# Design review: an antibody Fv against a bacterial cold shock domain-containing protein

The target is a cold shock domain-containing protein from bacteria.

Target sequence: MQNGTVTDFDADRGWGTIRDDVKMHEYFFHCTAIADGSRFIEVGAPCTFVLAPGHGGRFEATDVNSRVAR

Starting Fv, numbered sequentially along each chain: VH: QVQLVQSGAEVKKPGSSVKVSCKASGYTFTDYPIEWVRQAPGQGLEWMGIIYPGYGIPDYNQRFKGRVTITADESTSTAYMELSSLRSEDTAVYYCARNTVPGTQADSLWGQGTLVTVSS VL: DIVMTQTPLSLSVTPGQPASISCRSSQSVVSSQGRTFLHWYLQKPGQSPQLLIYEASNRFSGVPDRFSGSGSGTDFTLKISRVEAEDVGVYYCMQALKISVTFGQGTKLEIK

A model of the two together, with the target as the first chain:
């Protein structure tokens, strides 16, 4: 489980990118991988995610959870 | 002009399958999701599922428990909904829709509907 | 699933009089960033549904200003200030916060 920040989201195509907070590397995700069943996530949202094999053999962010405000 | 045109009405026997097509024109097919909604006679609207054609993976209403398969063909700009193991209660008008209300700008586009009648 | 409950399920209205339709969701349809994913559709007799109001209160392009939407959280209202004959049909609220979309049962509006 990694911590990241949503850097882009296209609500029409349902895809976006999450940047790992430490390594600054970006990973693709699709909204179908958002854990609470939401269709959307806001750019800039802090999140946790898990990397898994995805399309084209590249890793994607899965189990994407927006962190609850404290 | 932007439109969704569906295949024609069908009459089916219980236990068979139906596949309804939804051809998109006037816009970039892979830029928007296609949703499927049905309406039984005298009943309300029931969401069946969605596909994001650019991603290629659908998501479904669990009430259909694997009886529904939604696909998209980029080369023909056509989405399909297949419902298997048909029952009389599956008699309904089936719509495809492109609703982009949370997207870049609110828009709503519905196909004309396809009547599927399941009777013995 | 988020359950959407409409009241009333049927309305009979004299032309020129107001109409009001309530929609209640079983849980909030507002995102963590404050956007409301509650929409209203009208299905006129023999037609496909058409969008009236999006995000609780915004009129869709071409919708007359006699239609207005309000509410927040779990309680929403569609109002028609002066009902006209062309307004007959079934009105649905819909949530699209979750990928699994749900509709209210519908409210049939008739002219008496």

All structures and outcomes here are computed predictions, not experimental measurements.

## 1. Heavy Y55F and light K98H

When heavy Y55F and light K98H are modeled together, the complex is greatly destabilized, so the starting design remains the parent. There, heavy Y55 in CDR-H2 rests against target F28, H30 and H55 and hydrogen-bonds to target E60, while light K98 in CDR-L3 forms a salt bridge with target D36.

Phenylalanine lacks the hydroxyl, and histidine is shorter than lysine and mostly uncharged. Either loss could matter, but the mutant cannot be placed reliably on the target.

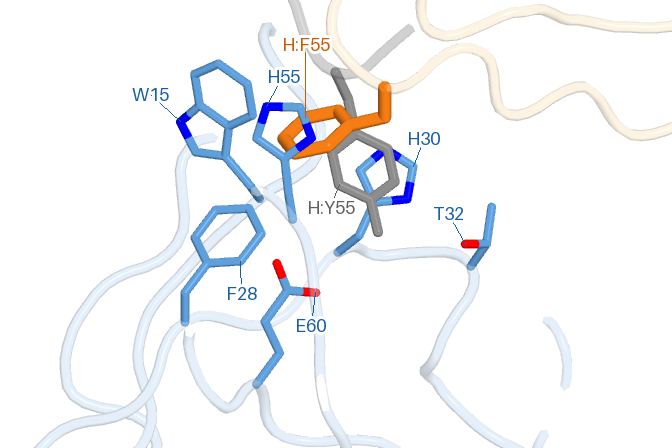
Heavy Y55F near target F28, H30, H55 and E60, with the old side chain gray, the new one orange and target residues blue. Each close-up shows one of several predicted models, with close polar atoms joined by dashes; some don't hold up in repeat predictions, and the text doesn't count them.

## 2. Light S32P

With light S32P, predicted binding stays about where it was. This CDR-L1 serine grazes target E42, and proline instead brushes target V68 and R70. Such a peripheral position apparently tolerates a stiffer backbone. The parent is kept.

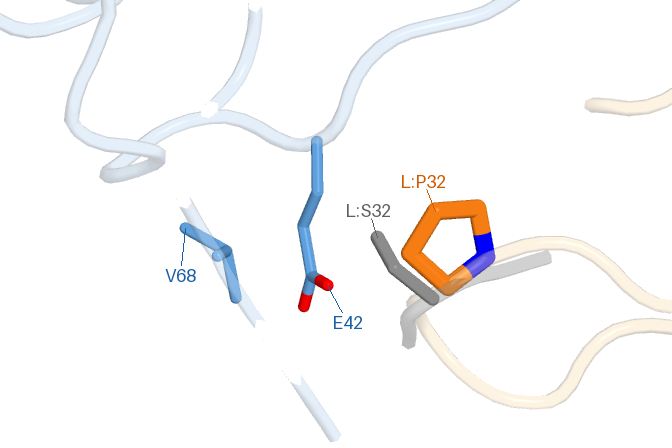
Light S32P beside target E42 and V68.

## 3. Heavy Y52W

Heavy Y52W is predicted to make the Fv a stronger binder than the parent. Both aromatics at this CDR-H2 position lie against target R13, H30 and C31, but tryptophan trades target G14 for T32, and nearby heavy Y55 gains packing against target W15. The broader indole plausibly covers this patch better. This mutant becomes the parent.

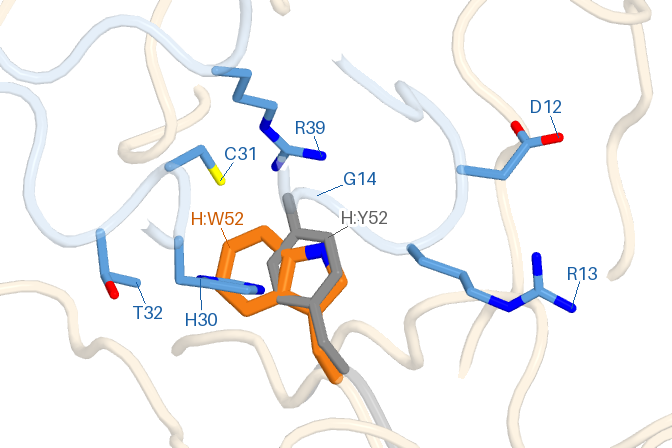
Heavy Y52W among target R13, G14, H30, C31 and T32.

## 4. Light I99M

Relative to the parent, light I99M seems to strongly disfavor complex formation in the model. Like isoleucine, methionine in CDR-L3 meets target C31, T32 and R39, with backbone hydrogen bonds to target G37 and R39. Neighboring light K98 loses its packing against target G37, which hardly explains so large a drop. A rigid, branched side chain may support the loop better than a flexible one. Isoleucine stays.

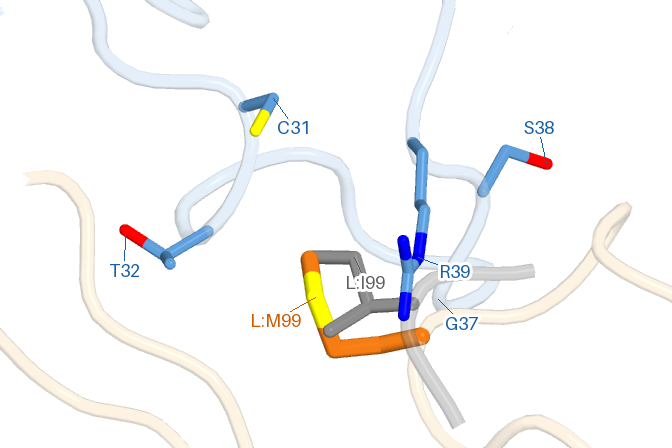
Light I99M with target C31, T32, G37 and R39.

## 5. Heavy W52F and heavy Y55F

Modeling heavy W52F with heavy Y55F destabilizes the complex. Heavy F52 touches target G14 in place of T32, as the original tyrosine does. Heavy F55 keeps target W15, F28 and H30 but loses target H55 and the hydrogen bond to target E60.

Elsewhere, heavy I57 reaches target H30, and light I99 loses its backbone hydrogen bond to target R39. The smaller ring, the missing hydroxyl or both may be responsible. Neither substitution is kept.

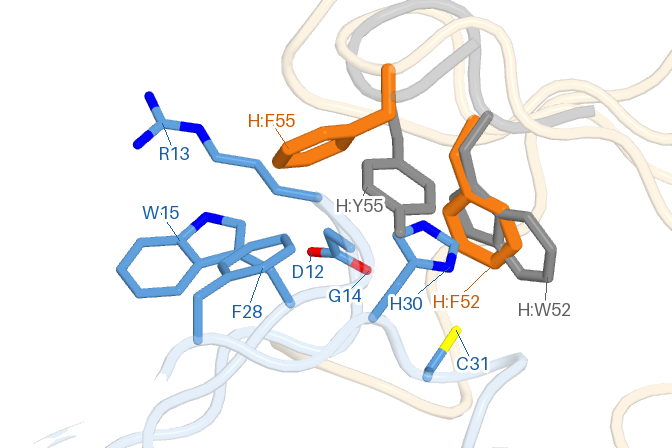
Heavy W52F and Y55F near target R13, G14, W15, F28 and H30.

## 6. Heavy Y32F

When it comes to heavy Y32F, computed binding is essentially unchanged. Either ring at this CDR-H1 position leans on target D12, suggesting that the hydroxyl adds little. The parent retains tyrosine.

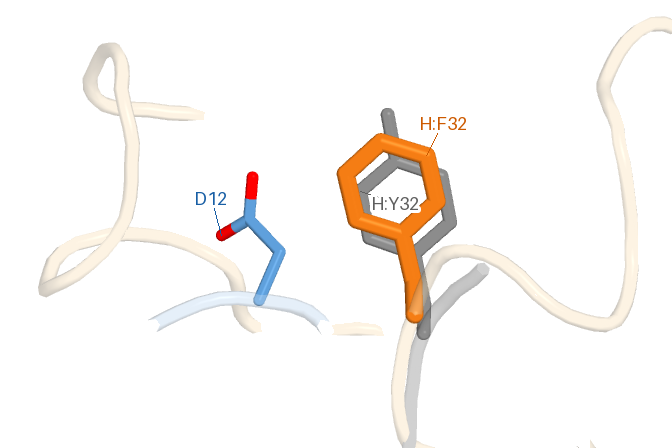
Heavy Y32F next to target D12.

## 7. Light Q33K and light A96S

Light Q33K and light A96S together are expected to make the Fv bind more tightly. In CDR-L1, light K33 lies against target E42 just as glutamine does. In CDR-L3, light A96 skims target R39 and F40, whereas serine skims only the arginine.

A positive charge beside the glutamate is a plausible benefit, but no new salt bridge appears, and neither substitution is tested alone. Both pass into the new parent.

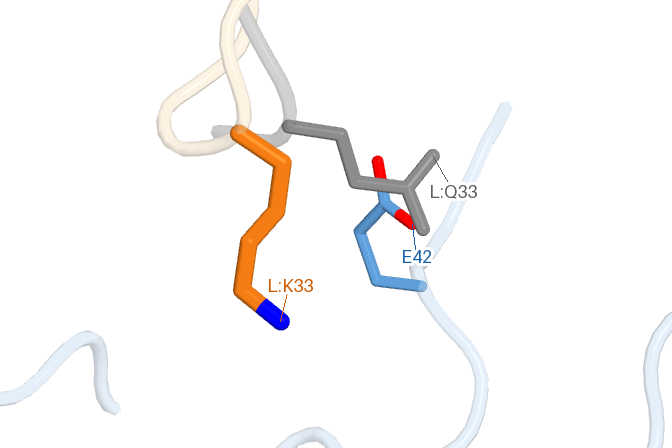
Light Q33K beside target E42.

## 8. Light L97F

Compared with the parent, light L97F is predicted to disfavor complex formation. This CDR-L3 residue hydrogen-bonds to target R39, backbone to backbone, both before and after the change, so the contacts leave the decline unexplained. Leucine stays.

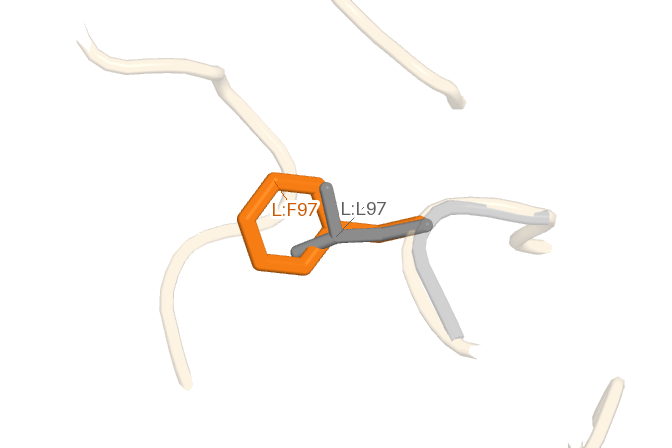
Light L97F, with no target residue close enough to draw.

## 9. Light L97Y

When light L97Y is modeled, the complex is destabilized. The backbone bond to target R39 again survives, though heavy Y55 loses contact with target W15. Since both aromatics fare worse, leucine may better suit the shape of this loop. The parent is unchanged.

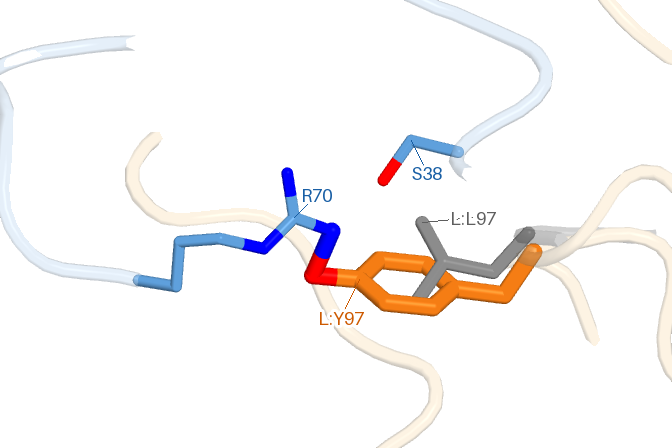
Light L97Y near target S38 and R70.

## 10. Heavy T100V and light S32W

With heavy T100V and light S32W, predicted binding stays roughly level. In CDR-H3, valine gives up threonine's glancing contact with target D12. Light S32 only grazes target V68, whereas tryptophan spreads across target E42, A45, V68 and R70, with a hydrogen bond between its backbone and that of R70.

Light S31 gains a hydrogen bond to target E42, as does light K33 to the backbone of target V43, while heavy Y55 loses target W15. The added contacts bring no net benefit, perhaps because the losses offset them. Neither substitution is carried forward.

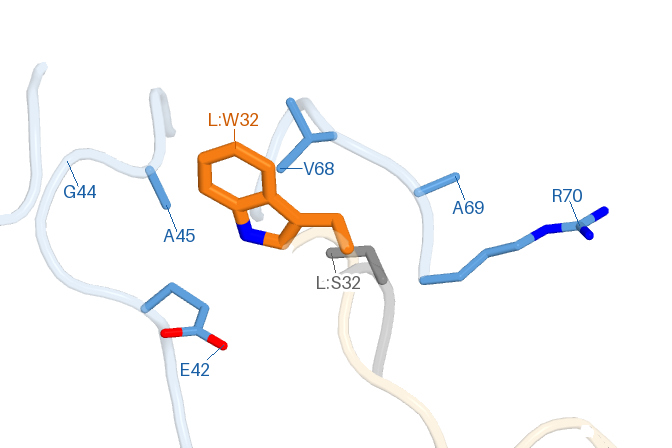
Light S32W with target E42, A45, V68 and R70.

## 11. Light K33R

Light K33R is predicted to leave the Fv about as strong a binder as the parent. Arginine, like lysine, rests against target E42, consistent with either positive side chain suiting this acidic neighbor. Lysine is retained.

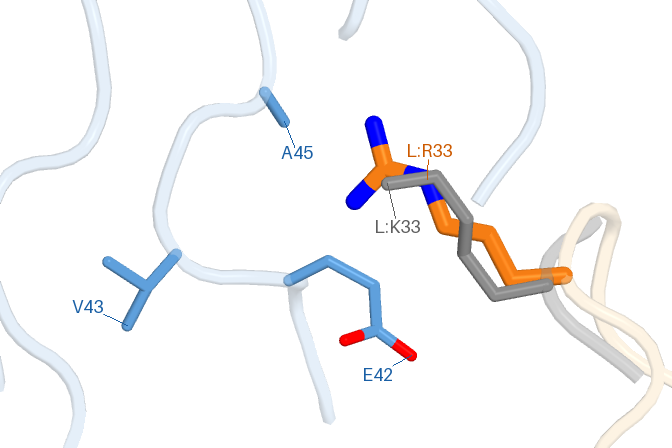
Light K33R near target E42, V43 and A45.

## 12. Heavy I50Y and heavy G54S

Relative to the parent, heavy I50Y with heavy G54S seems to sharply disfavor the modeled complex. In the parent's CDR-H2, heavy I50 just reaches target R39 and heavy G54 brushes target W15. The mutant has no dependable bound structure to inspect. Tyrosine might crowd the interface, or serine might strain a turn that needs glycine. Both are dropped.

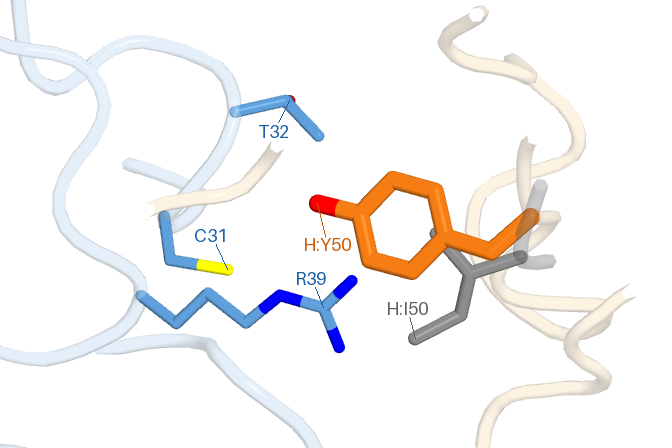
Heavy I50Y with target C31, T32 and R39.

## 13. Heavy Y55W and light L97V

Modeling heavy Y55W with light L97V gives a less stable complex. Tryptophan keeps target W15 and H30 but loses target F28, H55 and the hydrogen bond to E60, while heavy I57 picks up target H30 and T32. Light V97 preserves the backbone bond to target R39.

Tyrosine may fit this aromatic patch better, although valine could share the blame, since the other replacements of light L97 also fare worse. The parent stands.

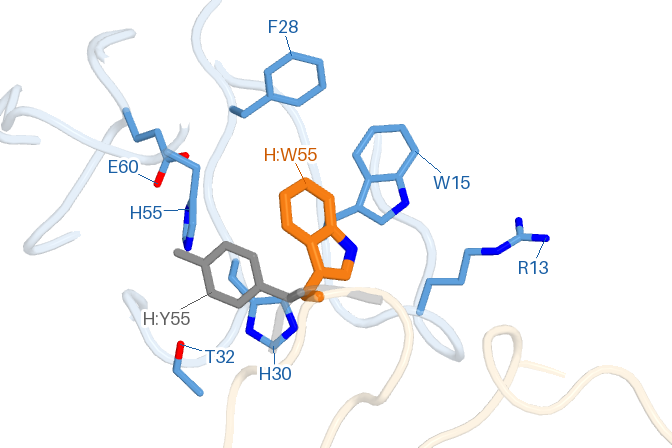
Heavy Y55W among target W15, F28, H30, H55 and E60.

## 14. Heavy P33S and heavy W52F

As for heavy P33S with heavy W52F, predicted binding gets much worse. Serine, like proline, makes only marginal contact with target D12 from CDR-H1. Heavy F52 again exchanges target T32 for G14. Light I99 loses target C31, and light S31 gains a hydrogen bond to target E42.

Both mutants containing heavy W52F decline, which points toward tryptophan, but losing proline's rigidity may also contribute. Neither substitution is kept.

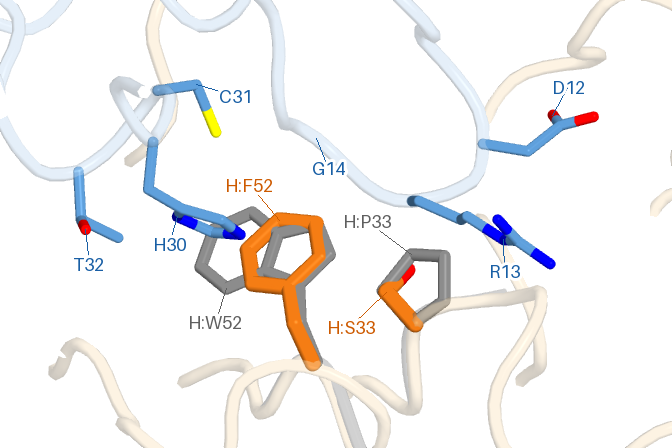
Heavy W52F and P33S near target D12, R13, G14, H30 and T32.

## 15. Heavy D107L

Heavy D107L is predicted to render the Fv a tighter binder than the parent. Neither side chain holds a steady contact with the target, yet other CDR-H3 residues gain some. Heavy N99 and the backbone of heavy G103 now hydrogen-bond to target D12, and heavy Q105 to the backbone of target A11. Light I99 loses its backbone bond to target R39.

The effect is probably indirect, with the uncharged leucine letting the loop settle against an acidic stretch of the target. This substitution is carried forward.

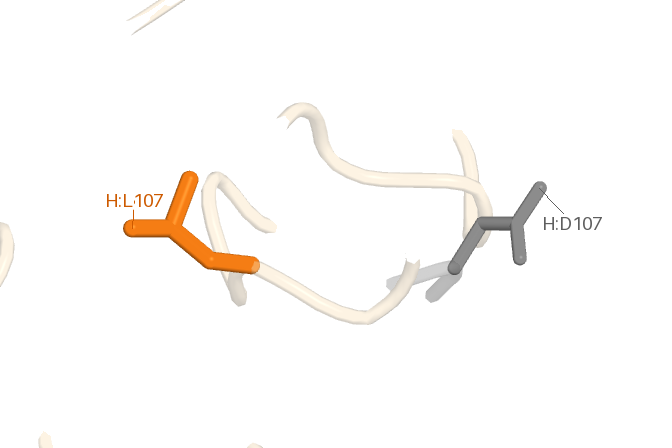
Heavy D107L, with the earlier binder laid onto the new pose and no target residue close enough to draw.

## The resulting design

The best design carries heavy Y52W, heavy D107L, light Q33K and light A96S. It is predicted to bind far better than the starting Fv, and its interface is modeled with confidence.

Final sequence: VH: QVQLVQSGAEVKKPGSSVKVSCKASGYTFTDYPIEWVRQAPGQGLEWMGIIWPGYGIPDYNQRFKGRVTITADESTSTAYMELSSLRSEDTAVYYCARNTVPGTQALSLWGQGTLVTVSS VL: DIVMTQTPLSLSVTPGQPASISCRSSQSVVSSKGRTFLHWYLQKPGQSPQLLIYEASNRFSGVPDRFSGSGSGTDFTLKISRVEAEDVGVYYCMQSLKISVTFGQGTKLEIK

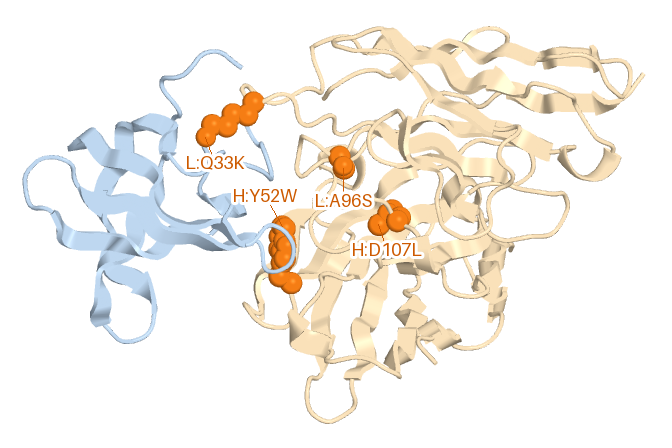
The whole final complex, with the target pale blue, the binder pale orange and side chains that differ from the start as orange spheres.

## What this target wants from a binder

The predictions favor aromatics in CDR-H2: tryptophan at heavy 52 against target R13 and H30 to T32, and tyrosine at heavy 55 against target W15, F28 and H30. That tyrosine's hydrogen bond to target E60 is absent from the final model, so it may be dispensable. In CDR-L3, they favor leucine at light 97 and isoleucine at light 99, whose backbones pair with target R39 and G37, respectively.

The favored design also matches charges, placing heavy D31 against target R13, heavy E35 against target R39 and light K98 against target D36. Lysine or arginine suits light 33 beside target E42, at least alongside light S96. Leucine is preferred to aspartate at heavy 107, apparently helping CDR-H3 reach target A11 and D12.

Heavy 32 and light 32 tolerate the changes tried without net gain. The predictions argue against methionine at light 99 and aromatics at light 97, even though their direct contacts survive. On the weaker evidence of paired substitutions, they also discourage shrinking heavy W52, replacing heavy P33, heavy Y55 or light K98, and enlarging heavy I50 or G54.